Q: The target is an aminopyrimidine aminohydrolase from an Actinomycetes bacterium.

Target sequence: MDSFSNQLRDEAVDLWSALPLHPFIKEMATGELPIGKFRFYIDQNLLYLPDYARALAIGIQVSQSAAELKWFTDAVNNIVNVEIPENIELQCRISQLGGEPHHAAAVMAPATLAYTSYLLATAARSDALGILSLILPCAWSYQEIALAHVQDAVDHPVYAEWLRFFSTEEYKSVVDQLCQSVDELADASSTSQLLSASKVFRAGLRLEIAFWDMAYEENHWPDLNPRNKGAS

Starting minibinder: MSKKEKEKKQNIKDLKEFYELMMEDADEELAGYSEEEQKKIKKEVKEFYEKQLKELEKSEEVTKKKARKVMSEMRILFYKLLIKYR

Predicted starting complex, target first:
Amino acid sequence: MDSFSNQLRDEAVDLWSALPLHPFIKEMATGELPIGKFRFYIDQNLLYLPDYARALAIGIQVSQSAAELKWFTDAVNNIVNVEIPENIELQCRISQLGGEPHHAAAVMAPATLAYTSYLLATAARSDALGILSLILPCAWSYQEIALAHVQDAVDHPVYAEWLRFFSTEEYKSVVDQLCQSVDELADASSTSQLLSASKVFRAGLRLEIAFWDMAYEENHWPDLNPRNKGAS
Amino acid sequence: MSKKEKEKKQNIKDLKEFYELMMEDADEELAGYSEEEQKKIKKEVKEFYEKQLKELEKSEEVTKKKARKVMSEMRILFYKLLIKYR
Repeated sequence: MDSFSNQLRDEAVDLWSALPLHPFIKEMATGELPIGKFRFYIDQNLLYLPDYARALAIGIQVSQSAAELKWFTDAVNNIVNVEIPENIELQCRISQLGGEPHHAAAVMAPATLAYTSYLLATAARSDALGILSLILPCAWSYQEIALAHVQDAVDHPVYAEWLRFFSTEEYKSVVDQLCQSVDELADASSTSQLLSASKVFRAGLRLEIAFWDMAYEENHWPDLNPRNKGAS
Repeated sequence: MSKKEKEKKQNIKDLKEFYELMMEDADEELAGYSEEEQKKIKKEVKEFYEKQLKELEKSEEVTKKKARKVMSEMRILFYKLLIKYR
């Protein structure tokens, strides 16, 4: 309970603890997740990640110190040069297993648009603490999910690779730096800034769950959802 | 006023401000609850706050860390209560 990042997590433990138990995640760990659902997820995640990086880039603009400038610059670089390529690799792997894209895979689904719109709108109105608290739910929950399952996961060419990637020491270093940066900024922050960061972190976890729900249901806009084409 | 007394005074002031801001924001999250449920939730949070404030005012030392722990515990309690009445 001592660090601010841990306080953010503890305040949202109801949402936090639900993420490793999500049916998408459990079926990824057992290898039972239908490949179409993972293909839906990875296509939407590849639409999401550029705006996640743009939210971090707003952090560069609002940086008040050399340390903050470095934190946000390193985070943008990690998304662009490490995470997006890994997601493309996973997309290639699921395609090789016969995972066909949704016919509207180039269009953000409602949950994707809601999350990316929230990221950009909130980052535009936030200080450095607010922006880091906004992006931390995604990064930190991915590590939590991966660590909860990686040791017992079935050796699936796509799903086990996802779990391994987010459980690596390299990824841990990214999450640890984000948490440390949040903790350092919180020390100098007002009560109003702390409350704002807490609300943003919780909203981010709501959006994480909604994103997994979307992927599991393959839920797109009403006019783009798969329909029974034989009913004429 | 000693350094410790100034720090205690400021950190208690910050806790009071946090409580007020938190309760102002609570109406949005409470909108879906009955008036009776809203009153119960607000009462329990207020009682926790008042108890903690009283304990801190008795203490010789109130650090920033100690005050912020109470702020966090208040938010944890609030969300537990929302779940209880959902």

A: All structures and binding changes here are computed predictions, not laboratory measurements.

Q: The starting design is the first template. What happens with F18Y and R75Y?

A: Computed binding is essentially unchanged, so the template stays. In binder helix 1, Tyr18 keeps phenylalanine's contact with target Leu195 but loses Thr191. In helix 3, Tyr75 lies against target Glu11, Leu195 and Ser198 as arginine does, without the salt bridge to Glu11. Binder Ser72 also loses contact with target Gln7.

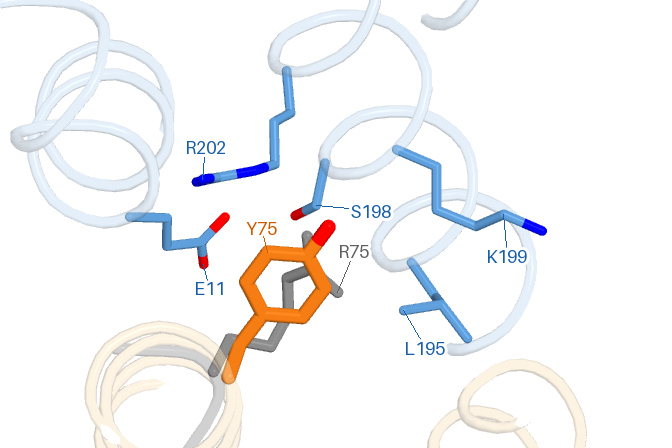
R75Y near target Glu11, Leu195 and Ser198, with the old side chain gray, the new one orange and target residues blue. Here and below, any dashes link polar atoms that lie close in one sampled model; the description keeps to bonds found in a majority of the models.

Q: What about S72D and I76L, both in helix 3?

A: Computed binding goes down. Ser72 hydrogen-bonds to target Glu11, whereas Asp72 contacts only Gln7. Ile76 touches target Met1, Asp10 and Glu11, and leucine keeps just Asp10. Placing a negative charge near this acidic patch may contribute, as may the reduced packing. Elsewhere, binder Arg86 pairs with target Asp14 but nears the like-charged Arg202.

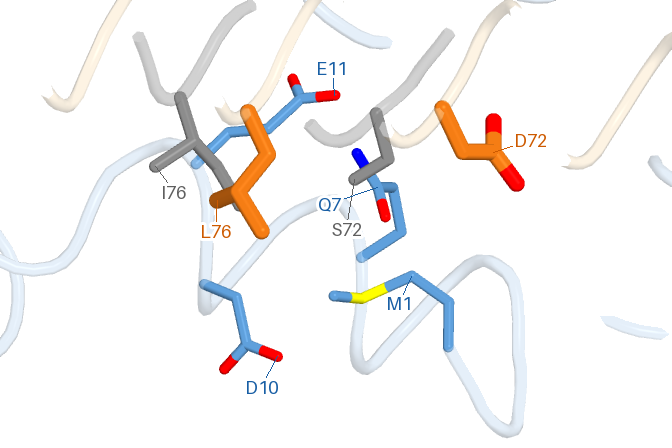
I76L and S72D beside target Met1, Gln7, Asp10 and Glu11.

Q: How do R68L and Y79N fare?

A: They are strongly disfavored by the calculation, which finds no reliable bound arrangement. In the template, helix 3 uses Arg68 to hydrogen-bond to the backbone of target Ala186 and Ser189 and to lean on Leu194, while Tyr79 rests against target Arg202. Leucine cannot make those hydrogen bonds, and asparagine lacks the broad ring. Either loss could matter.

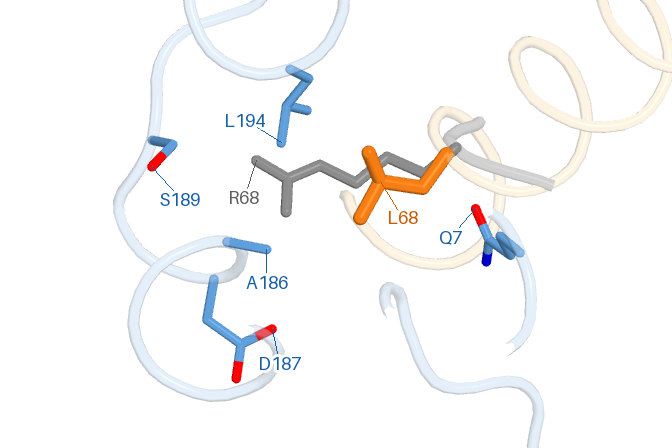
R68L with target Ala186, Asp187, Ser189 and Leu194.

Q: And E17P with L21V, in helix 1?

A: This pair is predicted to weaken binding greatly. Pro17 gives up glutamate's hydrogen bond to target Thr191, and the shorter Val21 touches target Leu195 instead of Ser192. Proline lacks a backbone NH and valine is a modest helix former, so the helix itself may suffer.

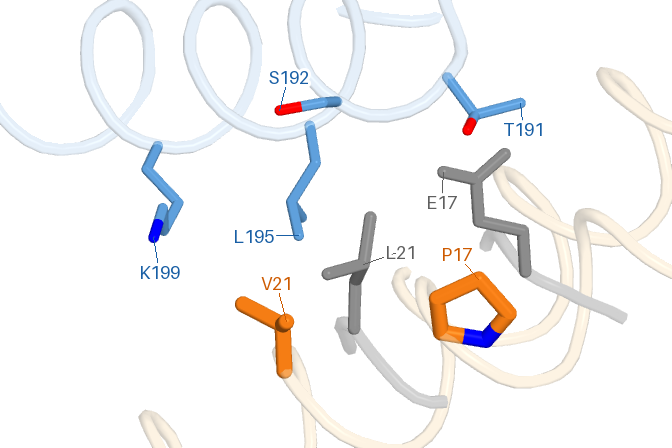
L21V and E17P near target Thr191, Ser192 and Leu195.

Q: What comes of R75E and Y79F?

A: Computed binding drops sharply, and the binder cannot be placed with confidence. Glutamate at binder position 75 would face target Glu11, plausibly turning a salt bridge into repulsion. Phe79 removes only a hydroxyl from the ring that meets target Arg202. The charge reversal seems the likelier cause, but it is not tested alone.

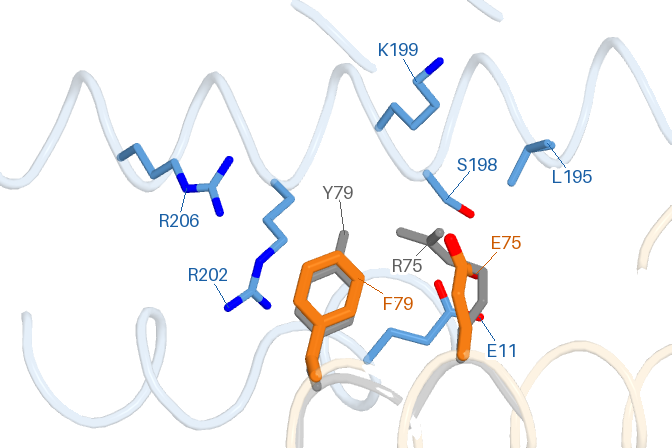
R75E and Y79F with target Glu11, Leu195, Arg202 and Arg206.

Q: Suppose R68H is paired with R75Y?

A: The combination is computed to be highly unfavorable. Binder His68 still touches target Leu194 but misses the backbone of Ala186 and Ser189. Tyr75 again keeps its packing without the salt bridge. Since the first trial tolerates that tyrosine, suspicion falls on losing arginine's reach and hydrogen bonds at position 68.

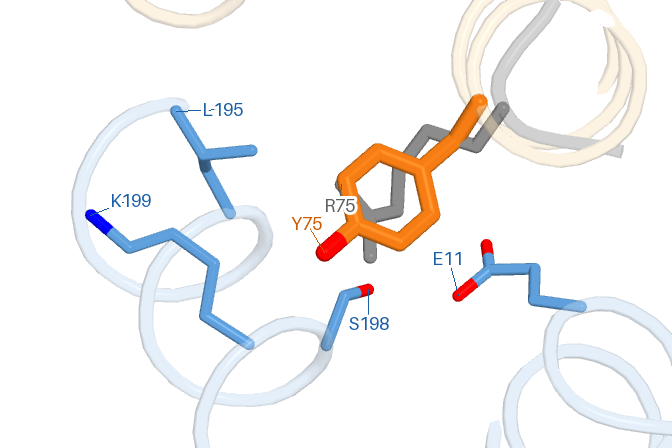
R75Y among target Glu11, Leu195, Ser198 and Lys199.

Q: What do E17Q and E29L do in helix 1?

A: Computed binding goes far down. Gln17 preserves the hydrogen bond to target Thr191, but Leu29 makes no lasting contact, whereas Glu29 pairs with target Arg206. That missing salt bridge is the visible difference, though both mutations remove negative charge from a helix that faces basic target residues.

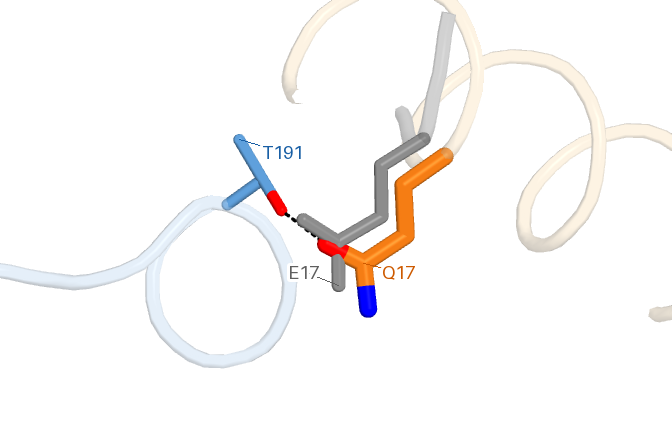
E17Q next to target Thr191.

Q: How does F18Y do with K69R?

A: The calculation favors it, and both mutations enter the template. Binder Tyr18 here rests on target Thr191 and Leu195, just as phenylalanine does. In helix 3, Lys69 has no consistent partner, while Arg69 forms a salt bridge with target Asp2. Arginine's longer reach may help, although the gain belongs to the pair.

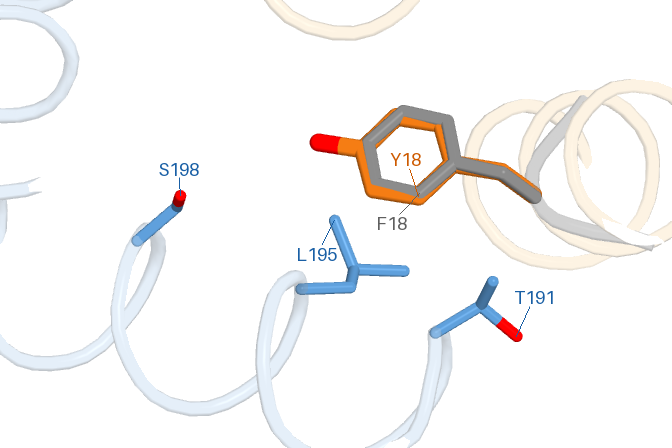
F18Y against target Thr191, Leu195 and Ser198.

Q: On this template, what about E37N and R75Y?

A: A large loss of binding is predicted. Position 37, in binder helix 2, has no regular target contact with either side chain. Tyr75 keeps its packing and loses the bridge to target Glu11, while binder Ser72 leaves target Gln7 and binder Met22 meets target Leu195. Similar changes at 75 and 72 are tolerated in the first trial, so the contacts do not explain the size of this drop.

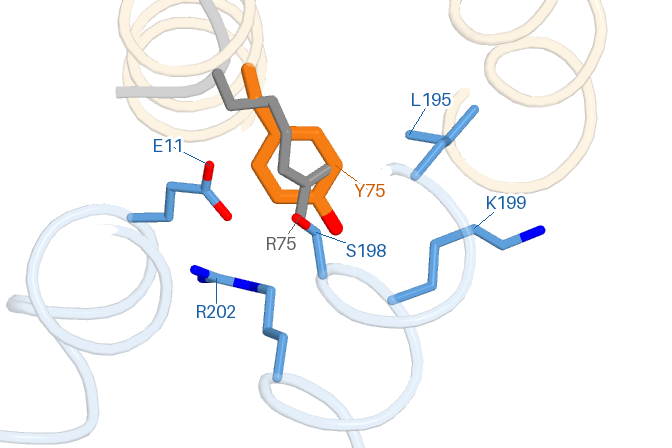
R75Y with target Glu11, Leu195, Ser198 and Arg202.

Q: And D25E together with R75M?

A: They are computed to be unfavorable. In helix 1, Asp25 forms a salt bridge with target Lys199, but the longer Glu25 only grazes Lys199 and Leu195, and binder Glu28 takes over the pairing. Met75 touches target Glu11 without a salt bridge and leaves Leu195 and Ser198. Both sites seem to fit less closely.

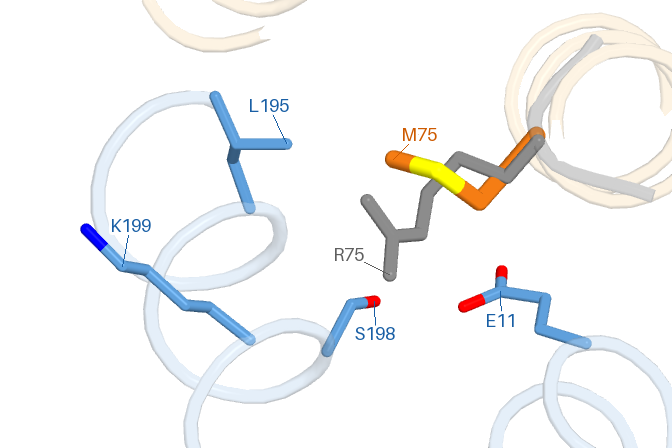
R75M near target Glu11, Leu195, Ser198 and Lys199.

Q: What is the result of K3E and M71F?

A: Computed binding stays about level, and neither is kept. Binder position 3 makes no persistent target contact before or after. In helix 3, Met71 only brushes target Thr191, while Phe71 sits against Thr191 and Leu194. There appears to be room for a ring, but the added packing brings no evident gain.

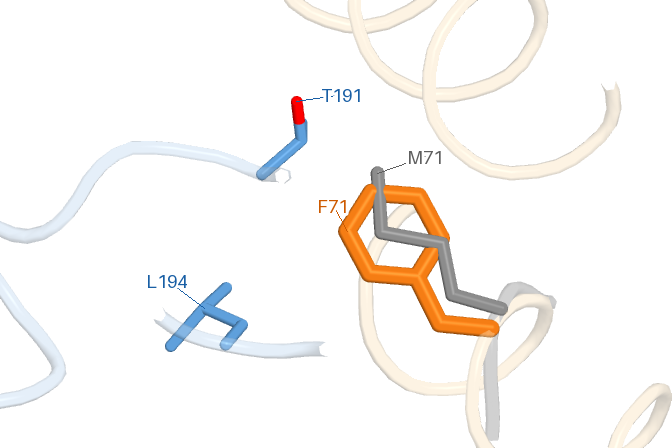
M71F beside target Thr191 and Leu194.

Q: What about E17Y and R69V?

A: The calculation shows no real preference, so the template stands. Binder Tyr17 packs against target Thr191 instead of hydrogen-bonding to it. Val69 loses the bridge to target Asp2, only skimming Asp2 and Gln7. Neither polar contact looks indispensable, though a new salt bridge from binder Arg68 to target Asp187 may compensate.

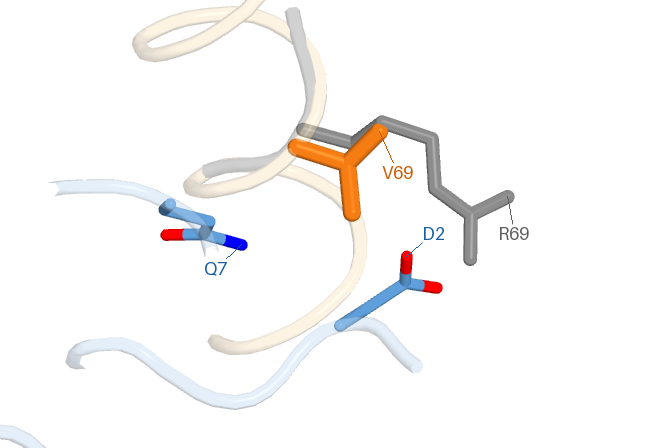
R69V with target Asp2 and Gln7.

Q: How do D14E and R75K turn out?

A: They are predicted to weaken binding substantially. Binder Glu14, in helix 1, touches target Thr191 as aspartate does. Lys75 keeps the positive charge and still touches target Glu11, yet loses the salt bridge and the packing on Leu195 and Ser198. Charge alone may not suffice there, since lysine lacks arginine's broad, flat end.

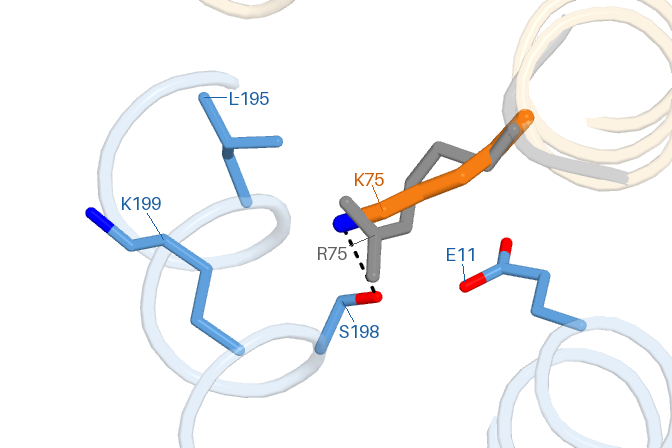
R75K among target Glu11, Leu195, Ser198 and Lys199.

Q: What follows from E29Y and I76Y?

A: Computed binding falls steeply. Binder Tyr29 replaces the salt bridge to target Arg206 with glancing contacts at Lys199 and Arg206. Binder Tyr76 shifts from target Asp10 and Glu11 to Glu11 and Val13. The bulky ring may fit poorly, but this is also another large drop that accompanies the loss of Glu29.

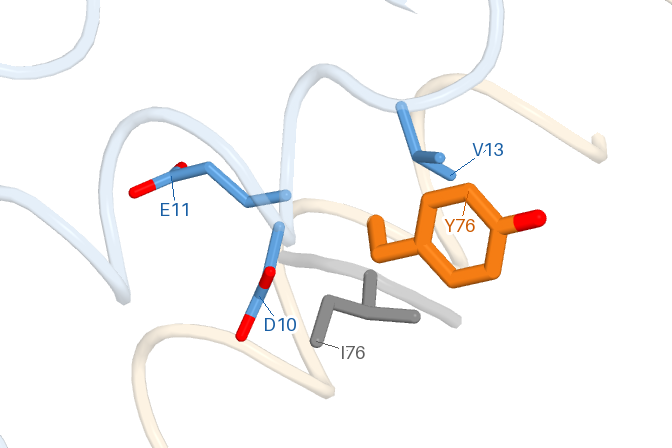
I76Y next to target Asp10, Glu11 and Val13.

Q: And L21A with R69Q?

A: The calculation disfavors them. Binder Ala21 leaves target Ser192 and scarcely reaches Leu195, and binder Glu17 loses its hydrogen bond to target Thr191. Gln69 touches target Met1 instead of pairing with Asp2. Because losing that bridge is tolerated in the R69V trial, the smaller side chain at 21 is the likelier problem.

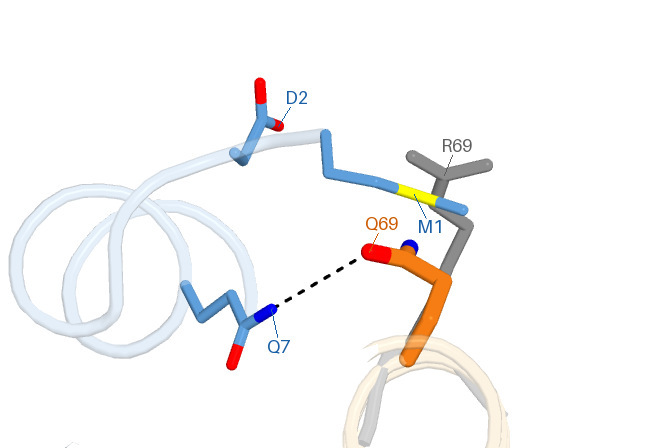
R69Q near target Met1, Asp2 and Gln7.

Q: What happens when R75Y is combined with I76K?

A: Computed binding goes up, and this becomes the template. Binder Tyr75 covers target Glu11, Leu195 and Ser198 without a salt bridge. Lys76 keeps isoleucine's contacts with target Asp10 and Glu11 and adds a bridge to Asp10. Binder Met71 and Ser72 also gain packing on target Thr191 and Glu11, respectively. Lysine plausibly restores the positive charge that tyrosine removes from this acidic patch, which the earlier R75Y variants do not replace. Its effect alone is untested.

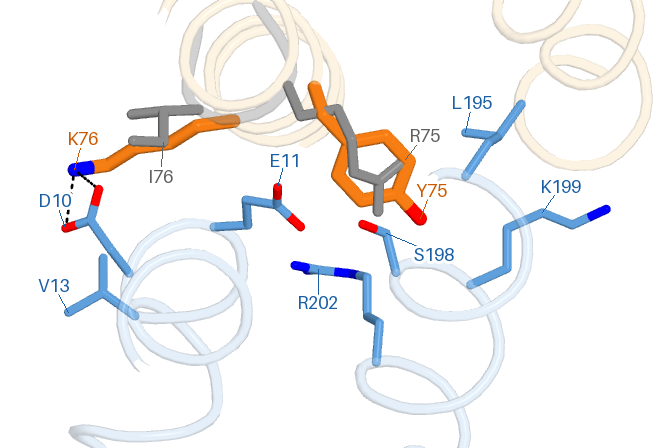
R75Y and I76K with target Asp10, Glu11, Leu195 and Ser198.

Q: How do E17L and E29R fare?

A: They are computed to be very unfavorable, with no dependable model of the complex, and are not kept. Binder Leu17 cannot hydrogen-bond to target Thr191, though the E17Y trial tolerates losing that bond. Arg29 would put a positive charge opposite target Arg206, where glutamate makes a salt bridge, so repulsion is a reasonable inference.

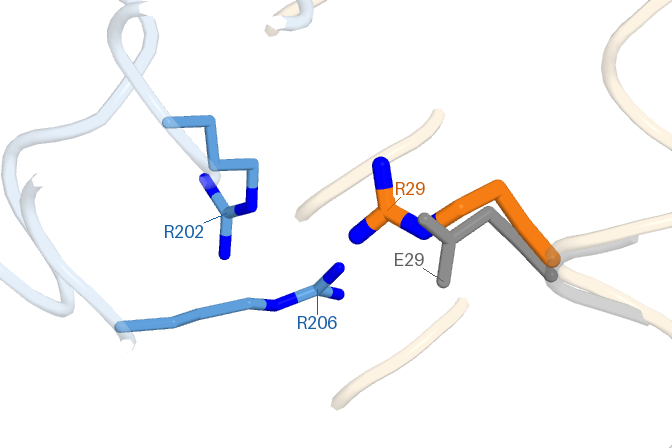
E29R near target Arg202 and Arg206, with the variant overlaid on the earlier design's pose.

Q: Which design is best overall?

A: The one carrying F18Y, K69R, R75Y and I76K, which is predicted to bind better than the start and has a confidently modelled interface.

Final sequence: MSKKEKEKKQNIKDLKEYYELMMEDADEELAGYSEEEQKKIKKEVKEFYEKQLKELEKSEEVTKKKARRVMSEMYKLFYKLLIKYR

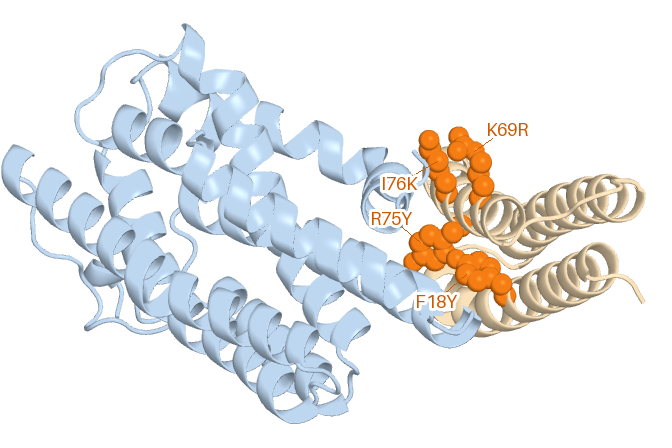
The whole final complex, with the target pale blue, the binder pale orange and side chains that differ from the start as orange spheres.

Q: What does this target want from a binder?

A: The predictions favor two helices with charges matched to the target, although paired mutations make single-site conclusions tentative. On helix 1, they favor short, acidic Asp25 opposite target Lys199, Glu29 opposite Arg206, an aromatic ring at 18 over Leu195, and leucine at 21 against Ser192.

On helix 3, they favor Arg68 reaching the target backbone at Ala186 and Ser189, and Tyr79 against Arg202. Position 75 suits a broad side chain spanning target Glu11, Leu195 and Ser198, either arginine or tyrosine, with the latter doing best beside Lys76. Positive charge at 76 and 69 complements target Asp10 and Asp2, though 69 shows some flexibility, as do 17 and 71.

The calculations argue against replacing Glu29 or Arg68, shrinking Leu21, putting proline in helix 1, placing acids at 72 or 75, or using narrow side chains at 75.